# Minibinder variants against phycobilisome degradation protein NblA

The target is phycobilisome degradation protein NblA from Cyanophyceae.

Target sequence: MKLIREVVKQALNTGYLTLEAEDSLRNMLRHKYETEDFEAFIQLQQAAMTGDVKQESRERALVQSY

Starting binder: SNVKIDEKMTFKEALKTLKELIQDPEATKEELLEVLKVLFKNSQEAIEENDEEIKKLIREVKKLIEEKKLESLGIFVDTVLNDVLESN

A model of the two together, with the target as the first chain:
């Protein structure tokens, strides 16, 4: 199964947190995680606050729009 | 901002602080991140408590975030806060 740090790395690289990635994060946050995973989630939140990552579920341009 | 953020804060106290920070034009991103860290660290305990006052505070915070169009907090809302709010 994927780790939070792996989901975050992909989102930071692409600039988008996909619907699938977001669902994975919710599941992983409900279980025990390592310090590195906590730090990765904080990096993701920082990137969202600086505009470096967009959330597909909240972006109209990414949800099948033309 | 004059808000003090202590890593020993409870989830409820951190929610009240977050609510204050999102309404404070002098609040920094660093202050926001520090309070989000506390919320994250204590989220599983908050889920287990199933406290209606905590859930009410989450709804208030979500409403403010929506009203102020703070889309940059959407990931935190849609993952951490919604998990606490929707706990069974």
């Amino acid at each position: 199964m994927k780790l939070i740090r792996e989901v975050v790395k992909q989102a930071l690289n692409t600039g988008y947190l996909t619907l699938e990635a977001e669902d994975s994060l919710r599941n992983m946050l409900r279980h025990k995680y390592e310090t590195e995973d906590f730090e990765a989630f904080i990096q993701l939140q920082q990137a969202a606050m600086t505009g470096d990552v967009k959330q597909e579920s909240r972006e109209r341009a990414l949800v099948q729009s033309y | 901002s004059n808000v003090k953020i202590d890593e020993k804060m409870t989830f409820k106290e951190a929610l009240k602080t977050l609510k204050e920070l999102i309404q404070d034009p002098e609040a920094t991103k660093e202050e926001l991140l520090e309070v989000l860290k506390v919320l994250f660290k204590n989220s599983q305990e908050a889920i287990e408590e199933n406290d209606e006052e905590i859930k009410k505070l989450i709804r208030e915070v979500k409403k403010l975030i929506e009203e102020k169009k703070l889309e940059s907090l959407g990931i935190f809302v849609d993952t951490v806060l919604n998990d606490v709010l929707e706990s069974n």

All structures here are computer models, and the effects on binding are predicted from them rather than measured.

## Around target Arg58 and Arg30

The first candidate is Val77Asp/Asp78Gln, in binder helix 4. Against the starting design, it loses on predicted affinity. Asp77 picks up a salt bridge to target Arg58, but Gln78 gives up the one Asp78 makes there, along with a hydrogen bond to target Gln55. Moving the charge one position along seems a poor trade, even though Asp78 sits near the like-charged target Glu22. The start remains the template, meaning the best design so far, on which each new candidate is built.

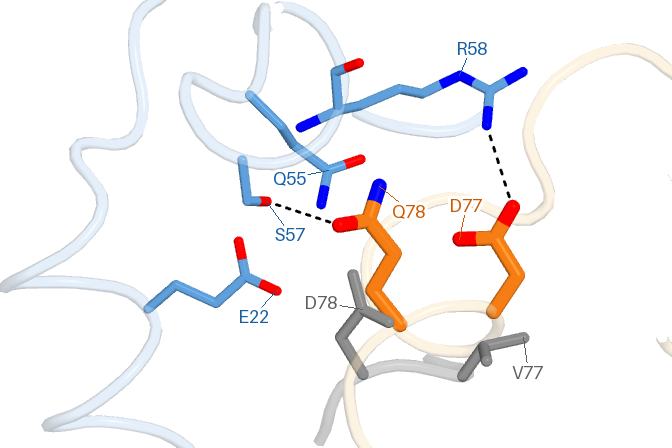
Val77Asp/Asp78Gln near target Glu22, Gln55, Ser57 and Arg58, with old side chains gray, new ones orange and target residues blue. Each close-up shows one of several predicted models, with close polar atoms joined by dashes; some don't hold up in repeat predictions, and the text doesn't count them.

For binding to the target, Ile47Met in helix 2 is predicted to be beneficial. Ile47 has no lasting contact with the target, whereas methionine just reaches target Leu29 and Arg30. A longer, flexible nonpolar chain may cover this edge better, though the contact is light. This becomes the template.

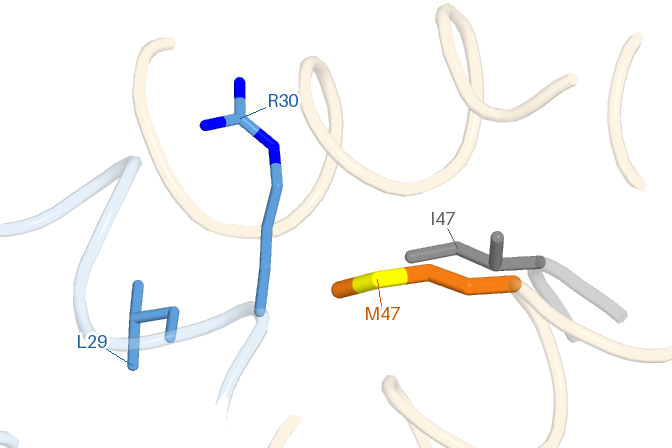
Ile47Met beside target Leu29 and Arg30.

Computed affinity following Val38Ile/Gly74Tyr turns out higher. Binder position 38, in helix 2, makes no consistent target contact either way. In helix 4, tyrosine lies against target Arg58, which glycine only grazes, while binder Glu71 loses its salt bridge to that arginine. Aromatic rings pair well with arginine, a plausible source of the gain, but neither replacement is tested alone. Both carry forward.

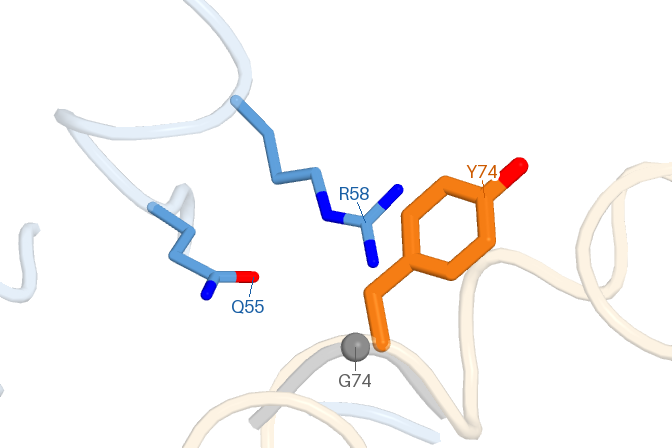
Gly74Tyr with target Gln55 and Arg58.

## Target Met49 and the helix 4 face

Against the template, the Lys29Trp variant loses heavily on predicted affinity. At this helix 2 position, lysine only brushes target Met49 in the current model, and tryptophan packs against it. That looks harmless, so the contacts do not explain the drop.

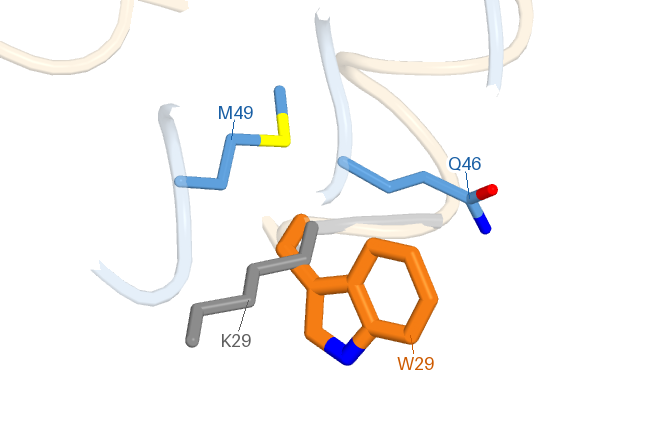
Lys29Trp next to target Gln46 and Met49.

For modelled binding, Leu73Lys/Asp83Ile in helix 4 is strongly detrimental. Lys73 gains a backbone hydrogen bond to target Gln45 and rests on target Met49. Ile83 lies against target Arg26, Leu29 and Arg30, but cannot keep the aspartate's salt bridges to the arginines. Leaving them without that polar partner is a likely cost, although Lys73 may contribute.

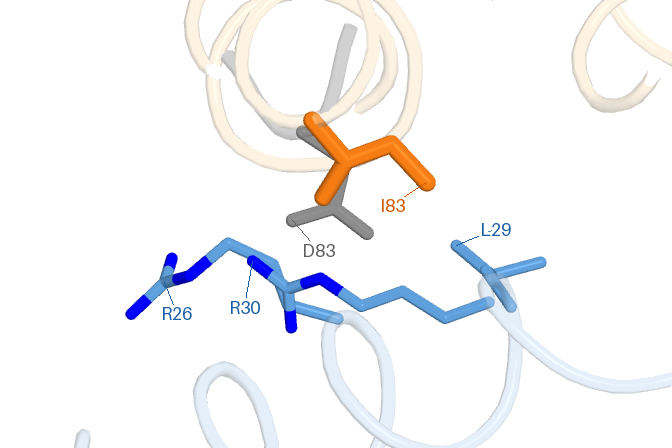
Asp83Ile among target Arg26, Leu29 and Arg30.

Predicted affinity following Leu33Tyr/Asp78Ile turns out far lower. In the template, Leu33 of helix 2 nestles among target Ile42, Gln45, Gln46 and Met49, while Asp78 ties helix 4 to target Gln55 and Arg58. The candidate cannot be placed reliably on the target, so its new contacts are unknown. Disturbing both helices at once may be too much.

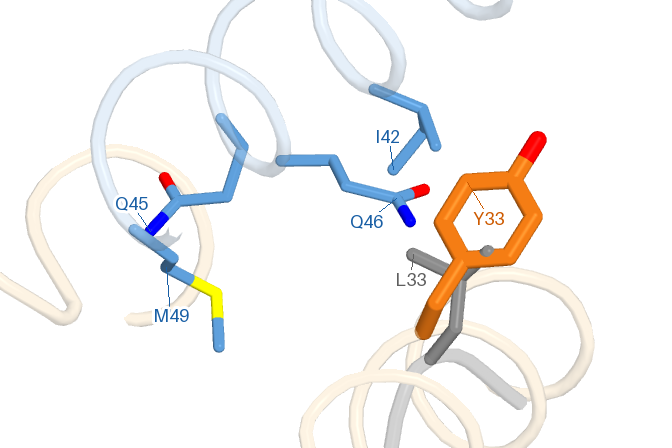
Leu33Tyr with target Ile42, Gln45, Gln46 and Met49.

The Ile75Thr variant, in helix 4, loses to the template on computed affinity. Isoleucine sits against target Leu17, Leu44 and Gln55. Threonine hydrogen-bonds to Gln55 through side chain and backbone, but lets go of the leucines. Because this replacement comes alone, it is good evidence that added hydrogen bonds do not repay lost hydrophobic packing here.

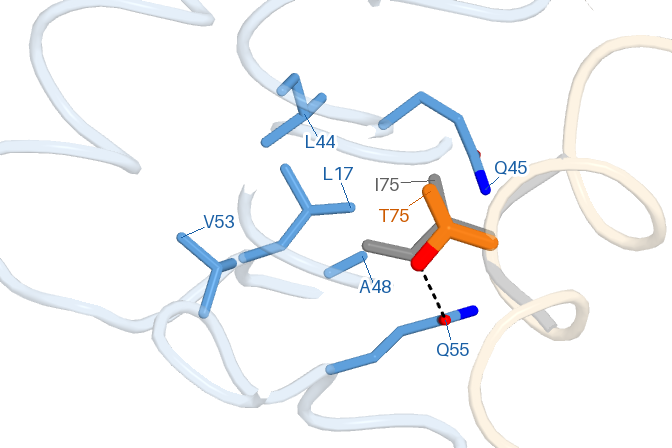
Ile75Thr amid target residues including Leu17, Leu44 and Gln55.

For binding, Asp78Leu/Asp83Ser is predicted to be very detrimental. Leu78 makes a backbone hydrogen bond to target Arg26 but drops the links to target Gln55 and Arg58. Ser83 hardly reaches target Arg26 and Arg30, and binder Glu86 loses its salt bridge to Arg26 too. Helix 4 probably sheds too much of the negative charge that complements these arginines.

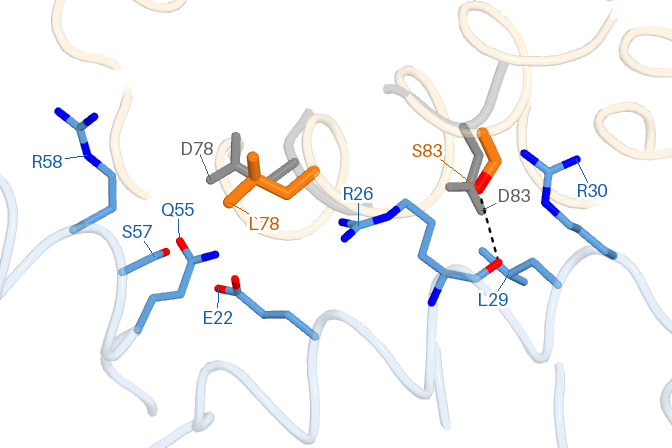
Asp78Leu/Asp83Ser with target residues including Arg26, Arg30, Gln55 and Arg58.

## The target's Leu29 to Tyr33 stretch and the adjoining helix

Modelled affinity following Leu36Lys/Gln44Ile, both in helix 2, turns out much lower. Lys36 trades leucine's packing against target Gln45 for a hydrogen bond. Ile44 touches target Arg30 and His31, but has no amide to repeat glutamine's hydrogen bonds to the backbone of target Leu29 and His31. Either that loss or putting a charge in a packed position could be responsible.

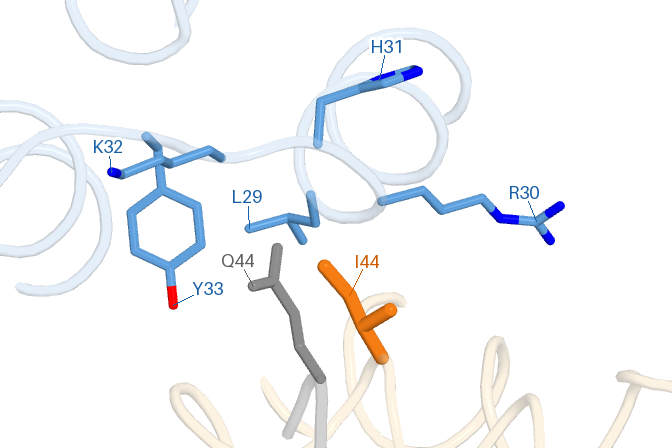
Gln44Ile along target Leu29 through Tyr33.

Against the template, the Tyr74Gly/Asp83Asn variant ties on predicted affinity. Removing the ring loses its packing against target Arg58, though binder Glu71 regains its salt bridge there. Asn83 replaces salt bridges with hydrogen bonds to target Arg30 and the backbone of target Arg26. A neutral polar group may therefore suffice at 83, and Tyr74 is not indispensable in this combination, but opposing effects could be cancelling. The template keeps Tyr74 and Asp83.

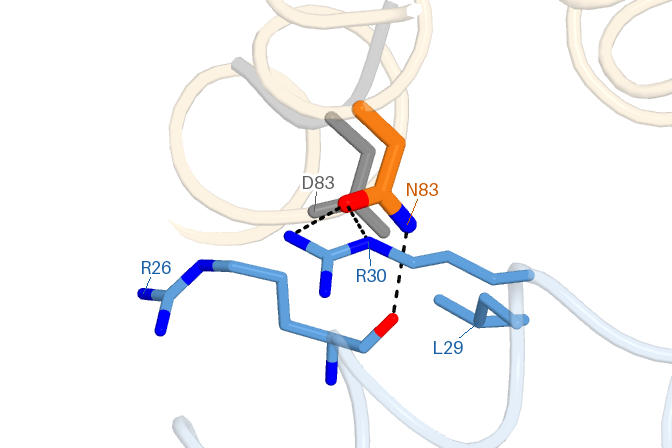
Asp83Asn facing target Arg26, Leu29 and Arg30.

For computed binding, Leu36His/Ile75Gln is severely detrimental. His36 hydrogen-bonds to target Gln45, where leucine packs, and reaches target Phe38 and Ile42. Gln75 leaves the pocket at target Leu17 and Leu44 for target Arg26 and Leu29. As with threonine, a polar side chain seems ill suited to that pocket, although His36 may share the blame.

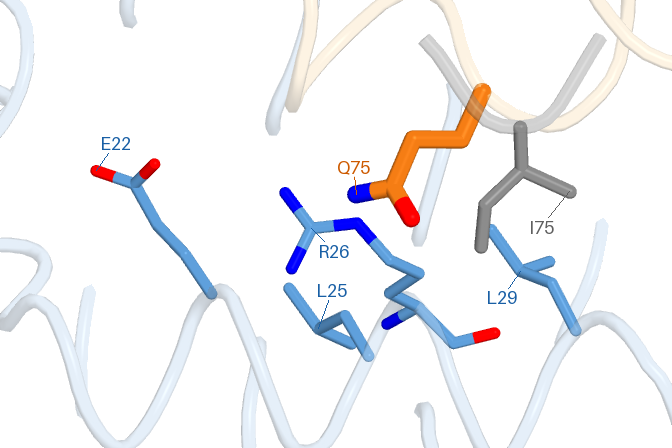
Ile75Gln near target Glu22, Leu25, Arg26 and Leu29, with the old binder laid onto the new pose.

Predicted affinity following Leu32Ser/Phe40Leu, both in helix 2, turns out higher. Ser32 keeps only a trace of leucine's contact with target Met49. Leu40 retains the phenylalanine's packing against target Phe38 and Phe41, gives up target Leu29 and Tyr33, and adds target Ile42. The smaller hydrophobe may let the helices settle better, which would fit the new backbone hydrogen bond from binder Asp78 to target Arg26. However, salt bridges to Arg26 disappear, and neither replacement can be credited alone. Both enter the template.

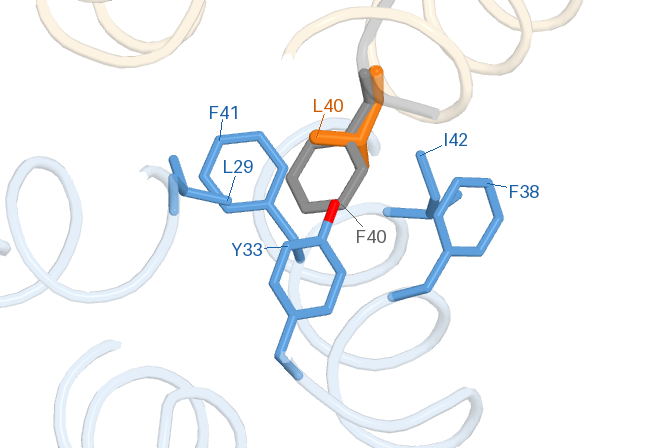
Phe40Leu among target Leu29, Tyr33, Phe38, Phe41 and Ile42.

## The ends of binder helix 2

Against the updated template, the Lys29Tyr variant ties on modelled affinity. Lysine here rests on target Met49 and hydrogen-bonds to its backbone. Tyrosine keeps the packing and bonds to target Gln46 instead. One polar contact may stand in for another, something tryptophan does not achieve in the earlier template. Lys29 stays.

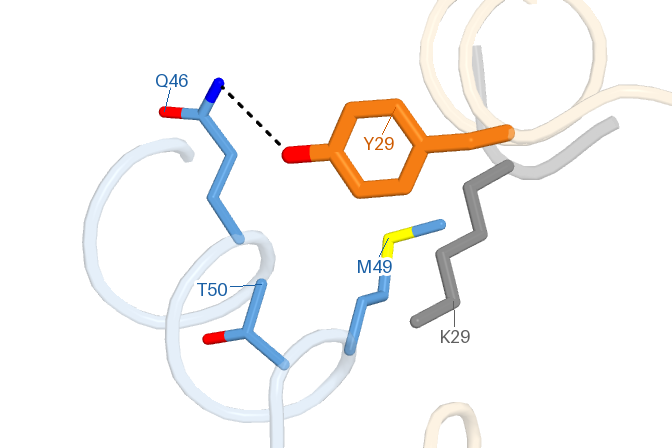
Lys29Tyr beside target Gln46, Met49 and Thr50.

For binding to the target, Gln44His/Glu66Lys is expected to be detrimental. His44 still bonds to the target backbone, at Leu29 and Arg30 rather than Leu29 and His31, and adds packing nearby, while binder Met47 loses touch with target Arg30. In helix 3, Lys66 forfeits the glutamate's salt bridge to target Arg58. Charge reversal near an arginine is the simplest explanation, though histidine is not cleared.

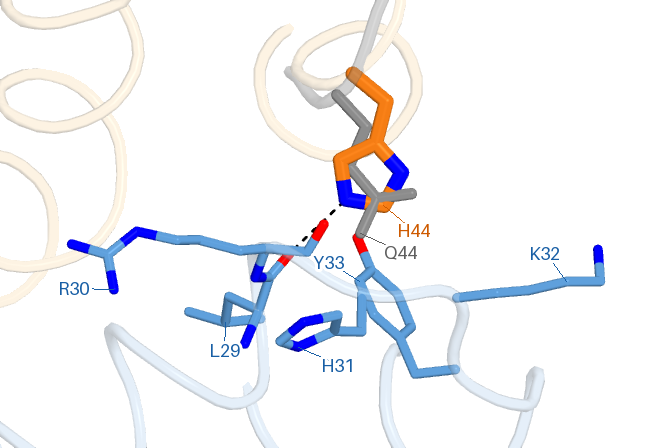
Gln44His alongside target Leu29 through Tyr33.

## Binder helix 4 and its target partners

Computed affinity following Lys29His/Asp78Pro turns out far lower. His29 stays against target Met49 without the backbone hydrogen bond, and Pro78 loses the aspartate's links to target Arg26, Gln55 and Arg58. The binder shifts, and its Gln44 releases the target backbone. Proline lacks both the charge and the backbone NH a helix relies on, so it may also distort helix 4.

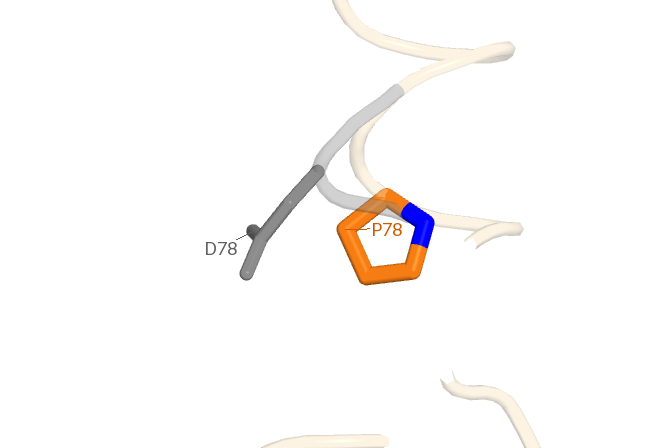
Asp78Pro, with the old binder laid onto the new pose and no target residue close enough to draw.

The Ser32Val/Ile75Met variant ties with the template on predicted affinity. Val32 restores packing against target Met49. Met75 keeps isoleucine's partners, target Leu17, Leu44 and Gln55, and extends to target Phe41, Gln45 and Ala48. Meanwhile binder Leu33 loses target Gln45 and Met49, perhaps offsetting the gains. The pocket appears to accept another sizeable hydrophobe, but the template is unchanged.

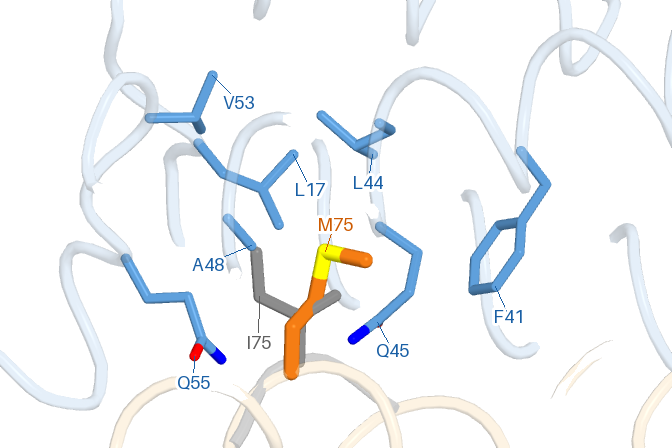
Ile75Met amid target residues including Leu17, Phe41, Leu44, Ala48 and Gln55.

For modelled binding, Lys41Met/Leu73His is strongly detrimental. Met41 in helix 2 lies on target Phe38, just as lysine does. His73 gains a backbone hydrogen bond to target Gln45 and packs against target Met49, residues that leucine only skims. Elsewhere, binder Leu40 loses target Phe41, and binder Gln44 loses its hold on the target backbone. Closer contact near 73 may come at the expense of helix 2.

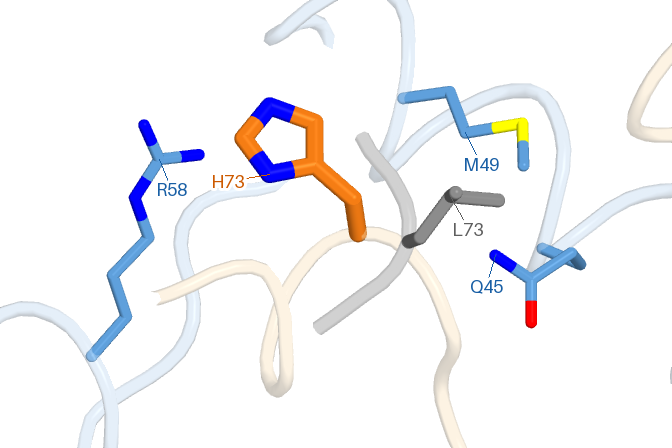
Leu73His with target Gln45, Met49 and Arg58.

Predicted affinity following Glu66Asp/Asp83Arg turns out much lower. Asp66 keeps its charge but seems too short to bridge to target Arg58. Arg83 still touches target Arg30, but like charges now meet in place of a salt bridge. Binder Gln44 also loses its bonds to the target backbone. Lost reach and repulsion could both contribute.

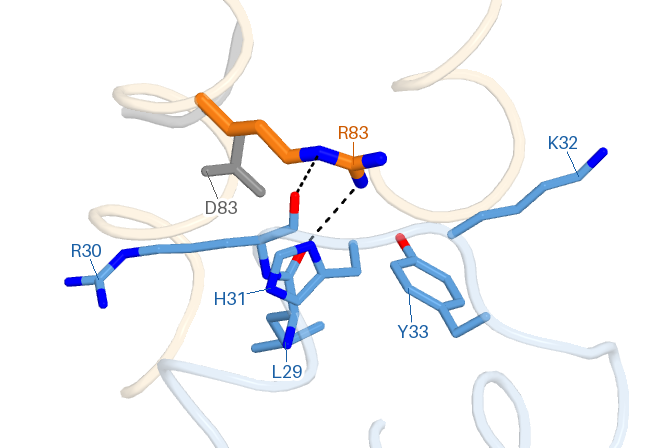
Asp83Arg near target Leu29 through Tyr33, with the old binder laid onto the new pose.

Against the template, the Asp78Leu/Thr79Ile variant loses by a wide margin on computed affinity. Ile79 keeps threonine's contact with target Arg26 and adds target Glu22, but Leu78 retains none of the aspartate's bonds to target Arg26, Gln55 and Arg58. Every candidate that removes Asp78 does worse, which suggests it matters, though it is never replaced alone.

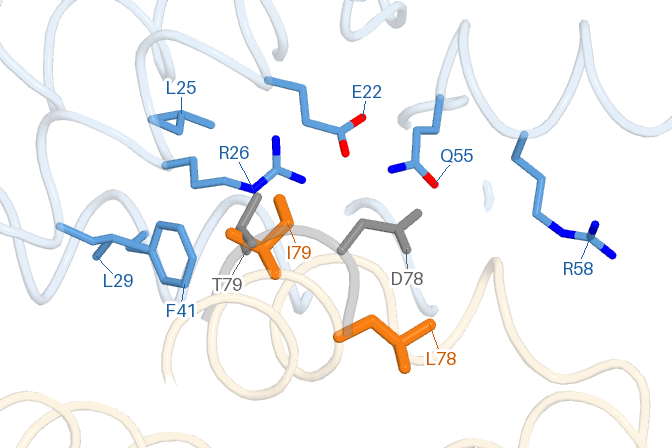
Asp78Leu/Thr79Ile with target residues including Glu22, Arg26, Gln55 and Arg58.

## The whole interface

The best design carries Leu32Ser/Val38Ile/Phe40Leu/Ile47Met/Gly74Tyr. It is predicted to bind far better than the start, and its interface is modelled with confidence.

Final binder: SNVKIDEKMTFKEALKTLKELIQDPEATKEESLEVLKILLKNSQEAMEENDEEIKKLIREVKKLIEEKKLESLYIFVDTVLNDVLESN

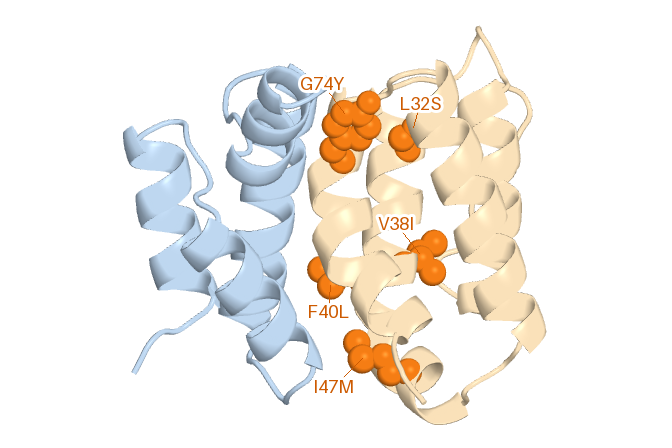
The final complex, with the target pale blue, the binder pale orange and side chains that differ from the start as orange spheres.

The predictions favor a hydrophobic center with polar anchors around it. On helix 2, binder Leu33, Leu36 and Leu40 cover the target helix from Phe38 to Met49. Binder Gln44 hydrogen-bonds to the target backbone, and a flexible methionine at 47 reaches target Arg30. Binder position 29 accepts lysine or tyrosine, both able to add a hydrogen bond near target Met49.

On helix 4, the models prefer a sizeable nonpolar residue at 75, isoleucine or apparently methionine, against target Leu17 and Leu44. The target's arginines are best met by acidic or hydrogen-bonding groups with enough reach: binder Glu66 and Asp78 for Arg58, and aspartate or possibly asparagine at 83 for Arg26 and Arg30. Binder Tyr74 fits against target Arg58 but may be optional.

The clearest things to avoid, by prediction, are tryptophan at 29 and a polar residue at 75. Paired replacements also argue, less directly, against removing Asp78, shortening or reversing the charge of Glu66, placing isoleucine, serine or arginine at 83, and putting lysine or histidine at 36 or 73.